# Substitutions in an antibody Fv against MsrA

The target is bacterial peptide methionine sulfoxide reductase MsrA: MIRHLLPLLFVSLAACAKPDTTESTNMETKAKTELATFGAGCFWCVEAVFEGLDGVHDVQSGYMGGEVKDPTYREICSGLTGHAEVIQIQFDPETVSYETLLDWLWRSHDPTTLNRQGADTGTQYRSAIFTHSDVQQKAAEASKIAAQPAFKDPIVTEITPASTFYPAEAYHQDYYKLNPNAPYCQVVIKPKLKKLELE

The starting Fv, with its heavy (HC) and light (LC) chains each numbered sequentially, is: VH: EVQLVESGGGLVQPGRSLRLSCTASGFTFSKYFMDWVRQAPGKGLEWVAEIGHKNARYHTEYAESVKGRFTISRDDSKSIVYLQMNSLRTEDTALYYCTRLGMGTDGYSVLGGMDVWGKGTTVTVSS VL: DIQMTQSPSSVSASVGDRVTITCRASQSINSYLNWYQQKPGKAPKLLIYKASNLQSGVPSRFSGSGSGTDFTLTISSLQPEDFASYFCQQARGETITFGGGTKVEME

The predicted pose of the binder on its target:
Amino acid sequence: MIRHLLPLLFVSLAACAKPDTTESTNMETKAKTELATFGAGCFWCVEAVFEGLDGVHDVQSGYMGGEVKDPTYREICSGLTGHAEVIQIQFDPETVSYETLLDWLWRSHDPTTLNRQGADTGTQYRSAIFTHSDVQQKAAEASKIAAQPAFKDPIVTEITPASTFYPAEAYHQDYYKLNPNAPYCQVVIKPKLKKLELE
Amino acid sequence: EVQLVESGGGLVQPGRSLRLSCTASGFTFSKYFMDWVRQAPGKGLEWVAEIGHKNARYHTEYAESVKGRFTISRDDSKSIVYLQMNSLRTEDTALYYCTRLGMGTDGYSVLGGMDVWGKGTTVTVSS
Amino acid sequence: DIQMTQSPSSVSASVGDRVTITCRASQSINSYLNWYQQKPGKAPKLLIYKASNLQSGVPSRFSGSGSGTDFTLTISSLQPEDFASYFCQQARGETITFGGGTKVEME
């Protein structure tokens, strides 16, 4: 009886590894992706700017910076939750640097108007950088200083450590892609993207 | 006194249009989300549409059953919310309520329920 | 749309009874669930907002509980004025939906 032999044990060990061998390669390098979180007014507009950039893998619209847990859009619109409308960007730092994302931030909104972005008034529309590390904190502070000469008035952007990110309702995700003919998209978003040479 | 008063209901033929109005008084209308809710005879409540205030960019939402046919709008200077109903169907026959989305009274919640209701206006769609 | 399944559809009860009405959401709505009372020929009246908060002017015999998908309205000791229809309503989703209603009627 010669049926007891060992090849199945090697197959079992390989199957137990459930090997995503990319994980072992990644342990010798930095993580493939990093997070950045920005508030710059209406997150429909901010999402549209960043989702088109090379090296950006995902952009989620949501809420951050307030104390109301798991908020709804209806609650955010009161301006009383303390949350900003934000986007959270998952990016490949070898393709696009955090500093480059910050440069796009300054080019894409008015960072000099406290709790306002154009006609959008309220604390939810504030300019904010929510940082995910001390490295990001220092980069954001340096970028804010370097950006100031482009603006007549002082930059008022809040720079603070990231807190819990609450994703916005599904309707708010990919808004420009799914609603390109909506009045806000035609009047506000599309002209901004053309000016930024993203369309 | 906080009030919502609907008007503009009536009898119309299928395929025709009707515009409802809701006049608000006794509160700061421009700070509230406003909704329409309908109730067919002997049936339950069905939400129809919602419009946000200025700081919500006047965001609108619609029930799937009315999307593309109904349009909610508001005039903050007159304290009026409207419901334009196009391509009416017999299943749109109902009592239409105007409602205010209230604010909560707990220390951190700003969302309440529909805390003010009008008496409604009747829409009958029949040949 | 988030669907709301309300049960029972009707209850026969007597004054003094404890009445329990349940509402189930098709997905989590956290605590964004409201309860309304409607008497014949009248507009609905808000009883409870955000699952458990009693609206001003509503008697303390009404209480709400639950979070996630399963919610309960309780009337601890039914009064003659409580014979009415009751509706739950979710406010978590982009759209708003009501439960089918529960008619509480005299036995």
């Amino acid at each position: 009886m010669i049926r007891h032999l060992l090849p199945l044990l090697f197959v079992s060990l390989a199957a137990c590894a459930k090997p995503d061998t990319t994980e072992s390669t990644n342990m010798e390098t930095k993580a493939k992706t990093e997070l950045a979180t920005f508030g710059a007014g209406c997150f429909w507009c901010v999402e549209a700017v960043f989702e088109g950039l090379d090296g950006v893998h995902d952009v989620q619209s949501g809420y951050m910076g307030g104390e109301v847990k798991d908020p709804t859009y209806r609650e955010i619109c009161s301006g009383l939750t303390g949350h900003a409308e934000v986007i959270q960007i998952q990016f490949d730092p070898e393709t696009v640097s955090y500093e480059t994302l910050l440069d796009w931030l300054w080019r894409s909104h008015d960072p000099t108007t406290l709790n306002r972005q154009g006609a959008d008034t309220g604390t939810q529309y504030r300019s904010a950088i929510f940082t995910h590390s001390d490295v990001q904190q220092k980069a954001a502070e340096a970028s804010k200083i370097a950006a100031q000469p482009a603006f007549k008035d002082p930059i008022v952007t809040e720079i603070t450590p990231a807190s819990t990110f609450y994703p916005a309702e599904a309707y708010h995700q990919d808004y420009y892609k799914l609603n390109p003919n909506a009045p806000y998209c035609q009047v506000v978003i599309k002209p901004k993207l053309k000016k930024l040479e993203l369309e | 006194e906080v009030q919502l008063v609907e008007s503009g209901g009536g009898l119309v033929q299928p395929g025709r249009s009707l515009r409802l109005s809701c006049t608000a008084s006794g509160f700061t209308f421009s700070k509230y989300f406003m909704d329409w809710v309908r109730q067919a005879p002997g049936k339950g409540l069905e939400w129809v549409a919602e419009i946000g205030h200025k700081n919500a960019r006047y965001h609108t939402e619609y029930a799937e059953s009315v999307k593309g046919r109904f349009t909610i709008s508001r005039d903050d200077s007159k304290s009026i919310v409207y419901l334009q109903m196009n391509s009416l169907r017999t299943e749109d026959t109902a009592l239409y309520y105007c409602t205010r989305l209230g604010m909560g009274t707990d220390g951190y919640s700003v969302l309440g329920g529909m805390d003010v209701w009008g008496k409604g206006t009747t829409v009958t769609v029949s040949s | 749309d988030i669907q709301m399944t309300q049960s029972p559809s009707s209850v026969s009860a007597s004054v003094g009874d404890r009445v329990t009405i349940t509402c189930r959401a098709s997905q989590s709505i956290n605590s964004y669930l409201n309860w309304y009372q409607q008497k014949p020929g009248k507009a609905p009246k808000l009883l409870i907002y955000k699952a458990s908060n009693l609206q001003s002017g509503v008697p303390s015999r009404f209480s709400g509980s639950g979070s996630g998908t399963d919610f309960t309205l309780t009337i601890s000791s039914l009064q003659p004025e409580d014979f009415a229809s009751y509706f739950c309503q979710q406010a978590r989703g982009e759209t708003i939906t009501f439960g089918g209603g529960t008619k509480v009627e005299m036995e």

All structures and binding outcomes here are computed predictions, and none has been measured.

## HC L101N

Does HC L101N, in CDR-H3, weaken or strengthen the binder's grip on the target?

Result: It weakens the predicted grip. HC Leu101 only grazes target Arg74, but asparagine keeps no steady contact, and HC Val110 loses its packing on target Glu75. The leucine may help support the loop in a way a polar side chain cannot. The starting design remains the parent.

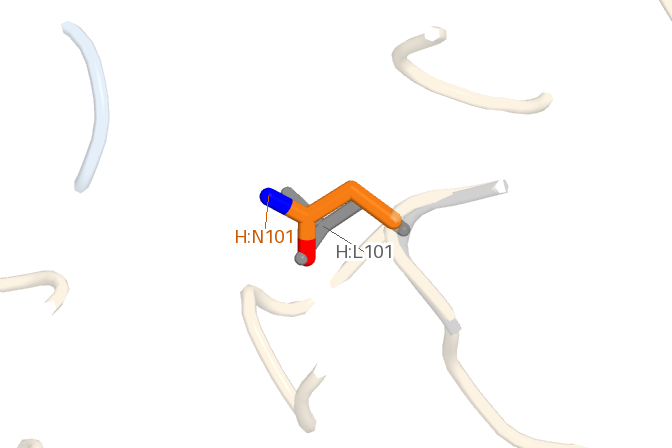
HC L101N is overlaid on the new pose, old side chain gray and new orange, with no target residue (otherwise blue) near enough to draw. In every panel, a dashed line is a polar contact in that particular model; the text follows the consensus of the predictions, so the two can differ.

## LC Y32F

Should LC Y32F, in CDR-L1, be avoided?

Result: Yes, predicted binding drops. LC Tyr32 hydrogen-bonds to target Glu75 and the backbone of Asp70, while packing against Thr72 and Glu75. Phenylalanine lacks the hydroxyl and keeps only the Glu75 packing. The pose shifts, costing some HC packing on target Arg74 and Cys77. This acidic patch seems to need a polar partner, and the parent stays.

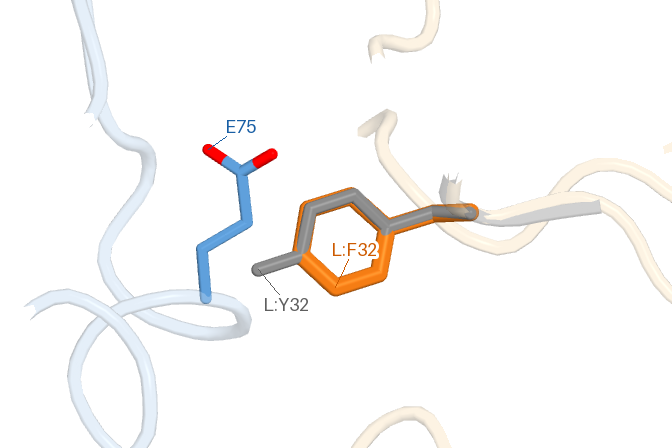
LC Y32F is overlaid on the new pose beside target Glu75.

## HC N55H

Relative to the parent, is the CDR-H2 mutant HC N55H a tighter or a looser binder?

Result: Neither; predicted affinity is about the same. Like asparagine, histidine hydrogen-bonds to the backbone of target Thr121 and, through its own backbone, to Tyr125. Added packing on Thr121 brings no clear benefit, and the substitution is not kept.

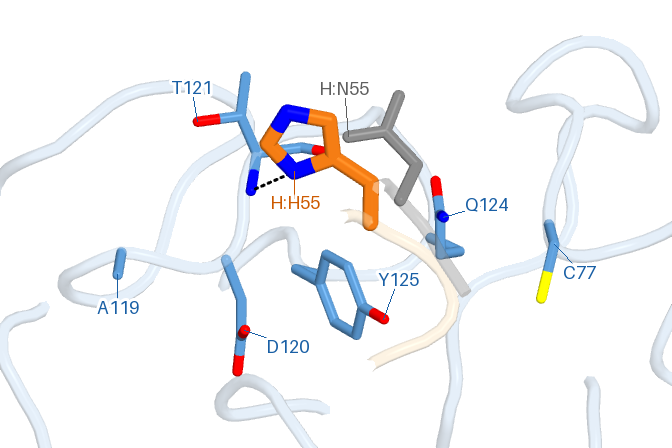
HC N55H is shown with target Asp120, Thr121 and Tyr125.

## LC Y32K

Does LC Y32K reduce the binder's affinity for the target?

Result: No, it raises the computed affinity. Lysine keeps the packing on target Thr72 and replaces tyrosine's hydrogen bond to Glu75 with a salt bridge. In this model, its predecessor's bond to the Asp70 backbone is missing, as is one from LC Glu94 to the target Tyr171 backbone. A positive charge probably suits this acidic patch better than either aromatic ring. This mutant becomes the parent.

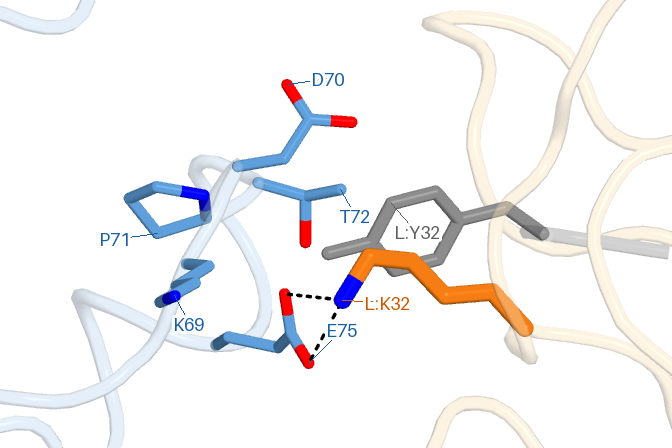
LC Y32K is shown with target Asp70, Thr72 and Glu75.

## LC A91V and LC E94P

Briefly, what do LC A91V and LC E94P, both in CDR-L3, do to binding?

Result: Together they improve predicted binding. In the parent, LC Ala91 merely brushes target Thr72 and Arg74, whereas valine makes a backbone hydrogen bond to Arg74. LC Pro94 retains glutamate's backbone bond to Arg74 but gives up contacts with target Glu169 and Ala170. Proline may stiffen the loop and relieve repulsion from Glu169, though neither substitution can be credited alone. Both are carried forward.

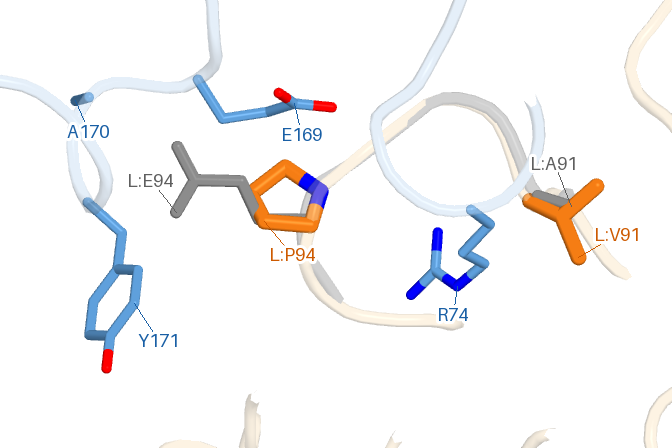
LC A91V and LC E94P are shown with target Arg74, Glu169, Ala170 and Tyr171.

## HC F33D and HC R57V

Does pairing HC F33D in CDR-H1 with HC R57V in CDR-H2 weaken or strengthen the grip?

Result: It weakens the modelled grip. HC Phe33 rests against target Arg74 and Cys77, while aspartate hardly reaches Arg74 despite its complementary charge. HC Val57 still meets target Trp44 and Tyr184 but loses arginine's contacts with Cys42 and Tyr73 and its salt bridge to Glu85. The shorter side chains probably leave gaps, though their effects cannot be separated. Neither is kept.

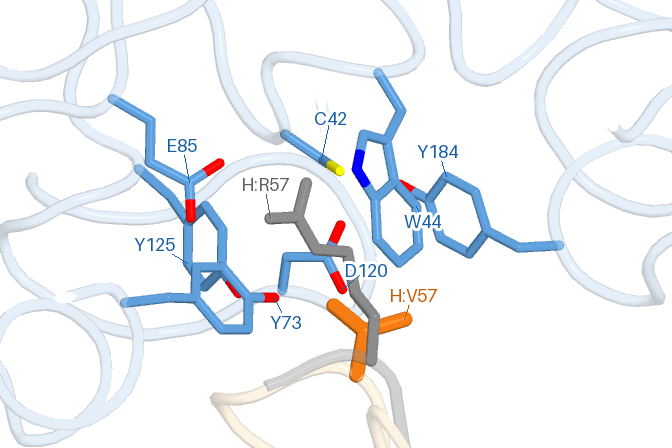
HC R57V is shown with target Cys42, Trp44, Tyr73, Glu85 and Tyr184.

## HC A56L

Should HC A56L, in CDR-H2, be avoided?

Result: Yes, predicted binding drops sharply. HC Ala56 nestles against target Tyr73 and Cys77, with its backbone hydrogen-bonded to Tyr73. The leucine mutant cannot be placed reliably on the target, so its contacts are unknown. A lack of room for the larger side chain is a plausible cause. Alanine stays.

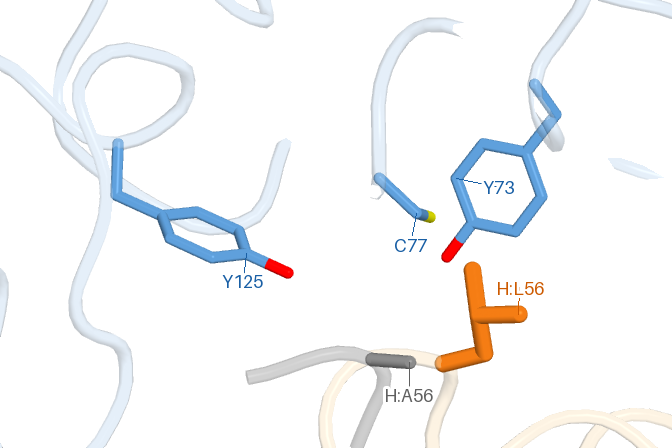
HC A56L is shown with target Tyr73, Cys77 and Tyr125.

## LC I96L

Is the CDR-L3 mutant LC I96L a tighter or a looser binder than the parent?

Result: Neither; computed affinity roughly matches the parent's. Leucine lies against target Arg74 as isoleucine does, although the backbone bond from LC Val91 to Arg74 disappears. Either aliphatic shape appears adequate, and the parent is unchanged.

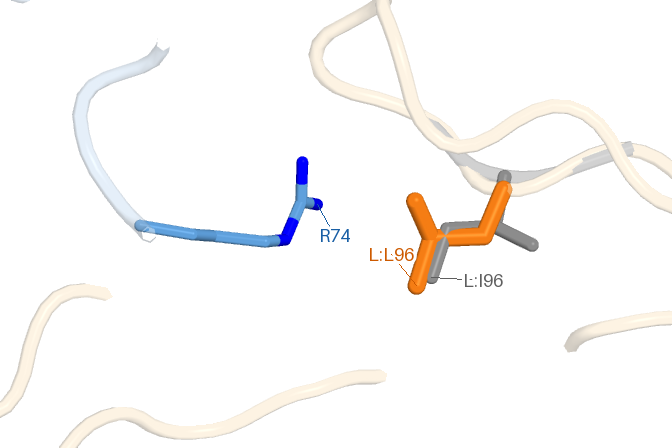
LC I96L is overlaid on the new pose beside target Arg74.

## HC F33W and HC L111K

Does HC F33W, combined with HC L111K in CDR-H3, reduce affinity?

Result: No, it leaves predicted affinity about as it is. Tryptophan keeps phenylalanine's packing on target Arg74 and Cys77 and extends to Tyr73. Lysine gives up leucine's packing on target Arg74 and Glu75 and finds no lasting partner. A gain may offset a loss, or both substitutions may be neutral. Neither is carried forward.

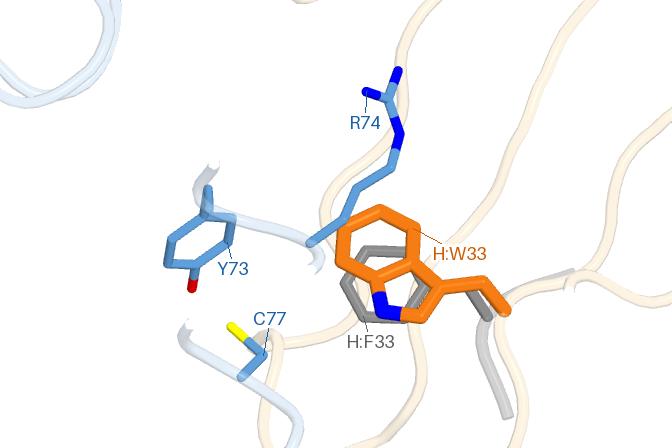
HC F33W is shown with target Tyr73, Arg74 and Cys77.

## HC R57H

In brief, how does HC R57H affect binding?

Result: It improves modelled binding. Histidine loses arginine's salt bridge to target Glu85 and its contacts with Tyr73, but still packs against Cys42, Trp44 and Tyr184. It also settles against target Asp120 and Tyr125 and hydrogen-bonds to Asp120. A compact polar ring seems to fit this pocket better than a long charged chain, while offering a hydrogen bond that valine's side chain cannot. This mutant becomes the parent.

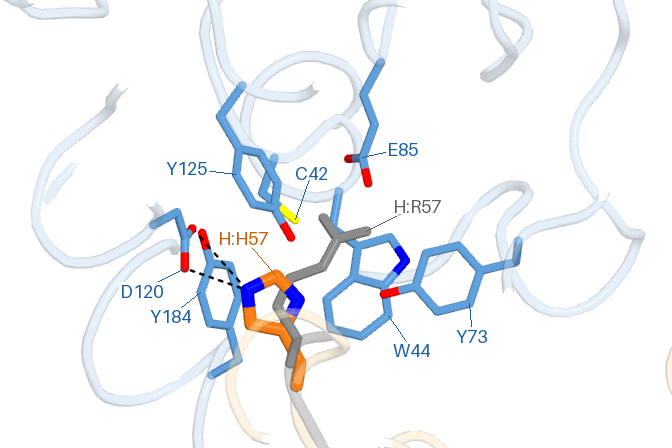
HC R57H is shown with target Cys42, Trp44, Asp120, Tyr125 and Tyr184.

## HC H53N

Does HC H53N, in CDR-H2, weaken or strengthen the hold on the target?

Result: It weakens the predicted hold. The histidine ring leans on target Cys77, which the smaller asparagine only skims. Nearby, HC Asn55 gains contacts with Cys77 but loses its bond to the target Thr121 backbone, and HC Leu111 comes off target Glu75. The ring may both cover Cys77 and keep its neighbours in place. The parent is retained.

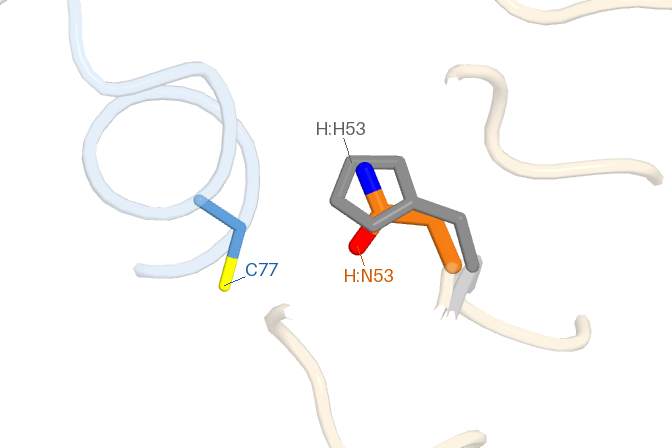
HC H53N is shown with target Cys77.

## HC S109V

Should HC S109V, in CDR-H3, be avoided?

Result: Not necessarily; it is predicted to be neutral. Serine scarcely meets target Leu80, while valine packs against it. The hydrophobic pairing is chemically sensible but may be too peripheral to matter, and it is not kept.

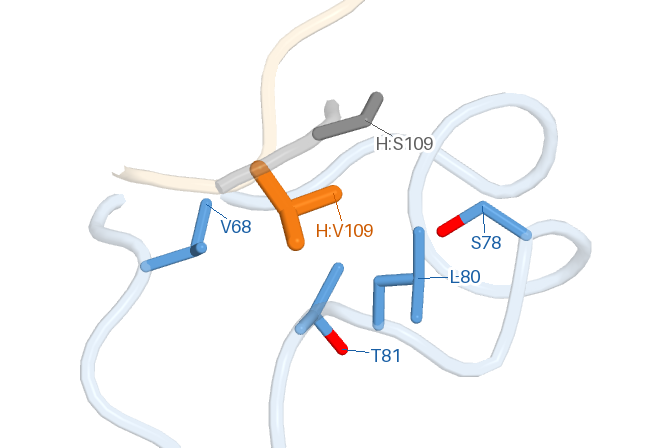
HC S109V is shown with target Val68, Ser78, Leu80 and Thr81.

## HC N55M

Compared with the parent, does the HC N55M mutant bind more tightly or more loosely?

Result: Neither; expected affinity is similar. Methionine trades asparagine's hydrogen bond to the target Thr121 backbone and packing on Tyr125 for packing on Asp120 and Thr121. LC Val91 also loses its bond to target Arg74. The backbone bond to Tyr125 persists with asparagine, histidine and methionine, which may explain this position's tolerance. Asparagine stays.

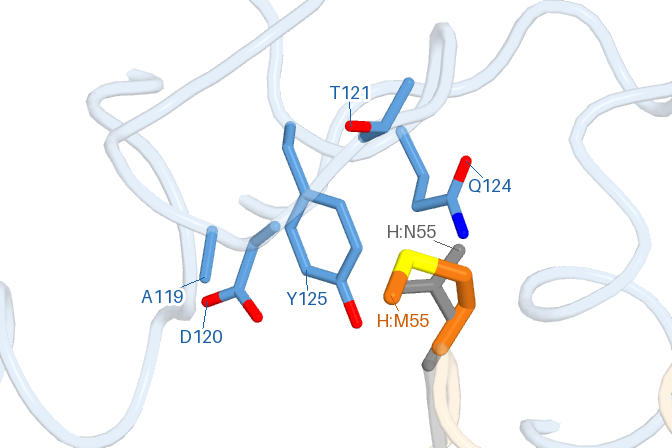
HC N55M is shown with target Asp120, Thr121 and Tyr125.

## HC L111T

Does HC L111T reduce affinity for the target?

Result: No, computed affinity is essentially unchanged. Threonine loses leucine's packing on target Arg74 and Glu75, and HC Val110 also leaves Glu75. New contacts may compensate: HC Met103 meets target Glu75, HC Thr105 meets target Ser78, and HC His53 hydrogen-bonds to the target Cys77 backbone. The parent stands.

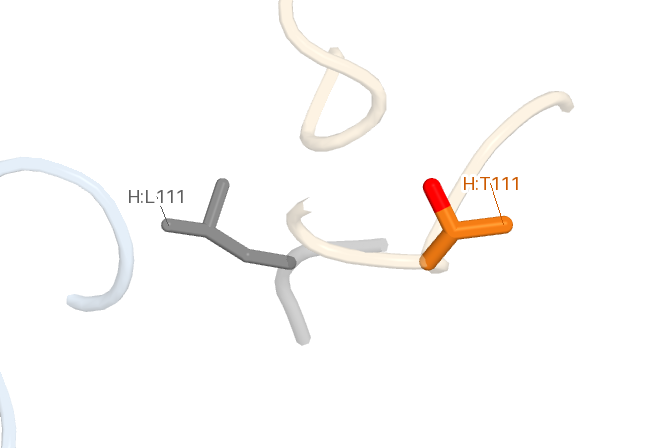
HC L111T is overlaid on the new pose, with no target residue near enough to draw.

## The final design and what MsrA wants

The best design carries HC R57H with LC Y32K, A91V and E94P: VH: EVQLVESGGGLVQPGRSLRLSCTASGFTFSKYFMDWVRQAPGKGLEWVAEIGHKNAHYHTEYAESVKGRFTISRDDSKSIVYLQMNSLRTEDTALYYCTRLGMGTDGYSVLGGMDVWGKGTTVTVSS VL: DIQMTQSPSSVSASVGDRVTITCRASQSINSKLNWYQQKPGKAPKLLIYKASNLQSGVPSRFSGSGSGTDFTLTISSLQPEDFASYFCQQVRGPTITFGGGTKVEME

It is predicted to bind far better than the starting design, and its interface is modelled with confidence.

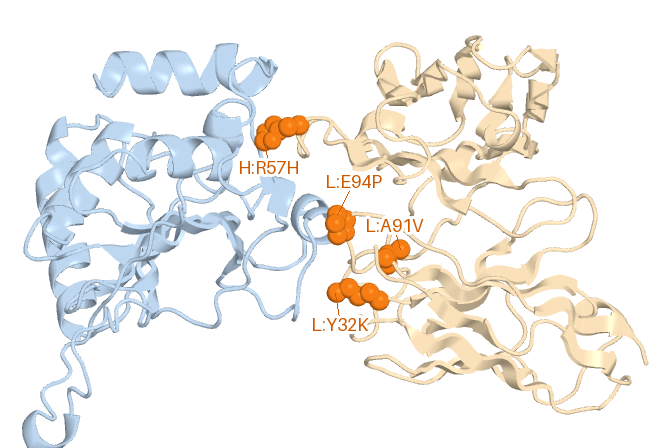
The final complex shows the target in pale blue, the binder in pale orange and the substituted side chains as orange spheres.

The predictions favor a binder that surrounds target Arg74. HC Glu50 supplies a salt bridge, an aromatic ring at HC 33 and an aliphatic side chain at LC 96 supply packing, and the backbone at LC 91, 93 and 94 supplies hydrogen bonds. Valine at LC 91 and proline at LC 94 are favored as a pair. The neighbouring acids suit positive partners, with LC Lys32 facing target Glu75 and LC Arg92 facing target Asp70.

In CDR-H2, the predictions favor close fit: histidine at HC 53 against target Cys77, a small alanine at HC 56 beside target Tyr73, and histidine at HC 57 among target Cys42, Trp44, Asp120, Tyr125 and Tyr184. HC 55, 109 and 111 tolerate the substitutions tried, and extra packing at HC 55 or 109 brings no clear predicted gain.

The models argue most strongly against leucine's bulk at HC 56. They also disfavor phenylalanine at LC 32, asparagine at HC 53 or 101, and the combination of aspartate at HC 33 with valine at HC 57.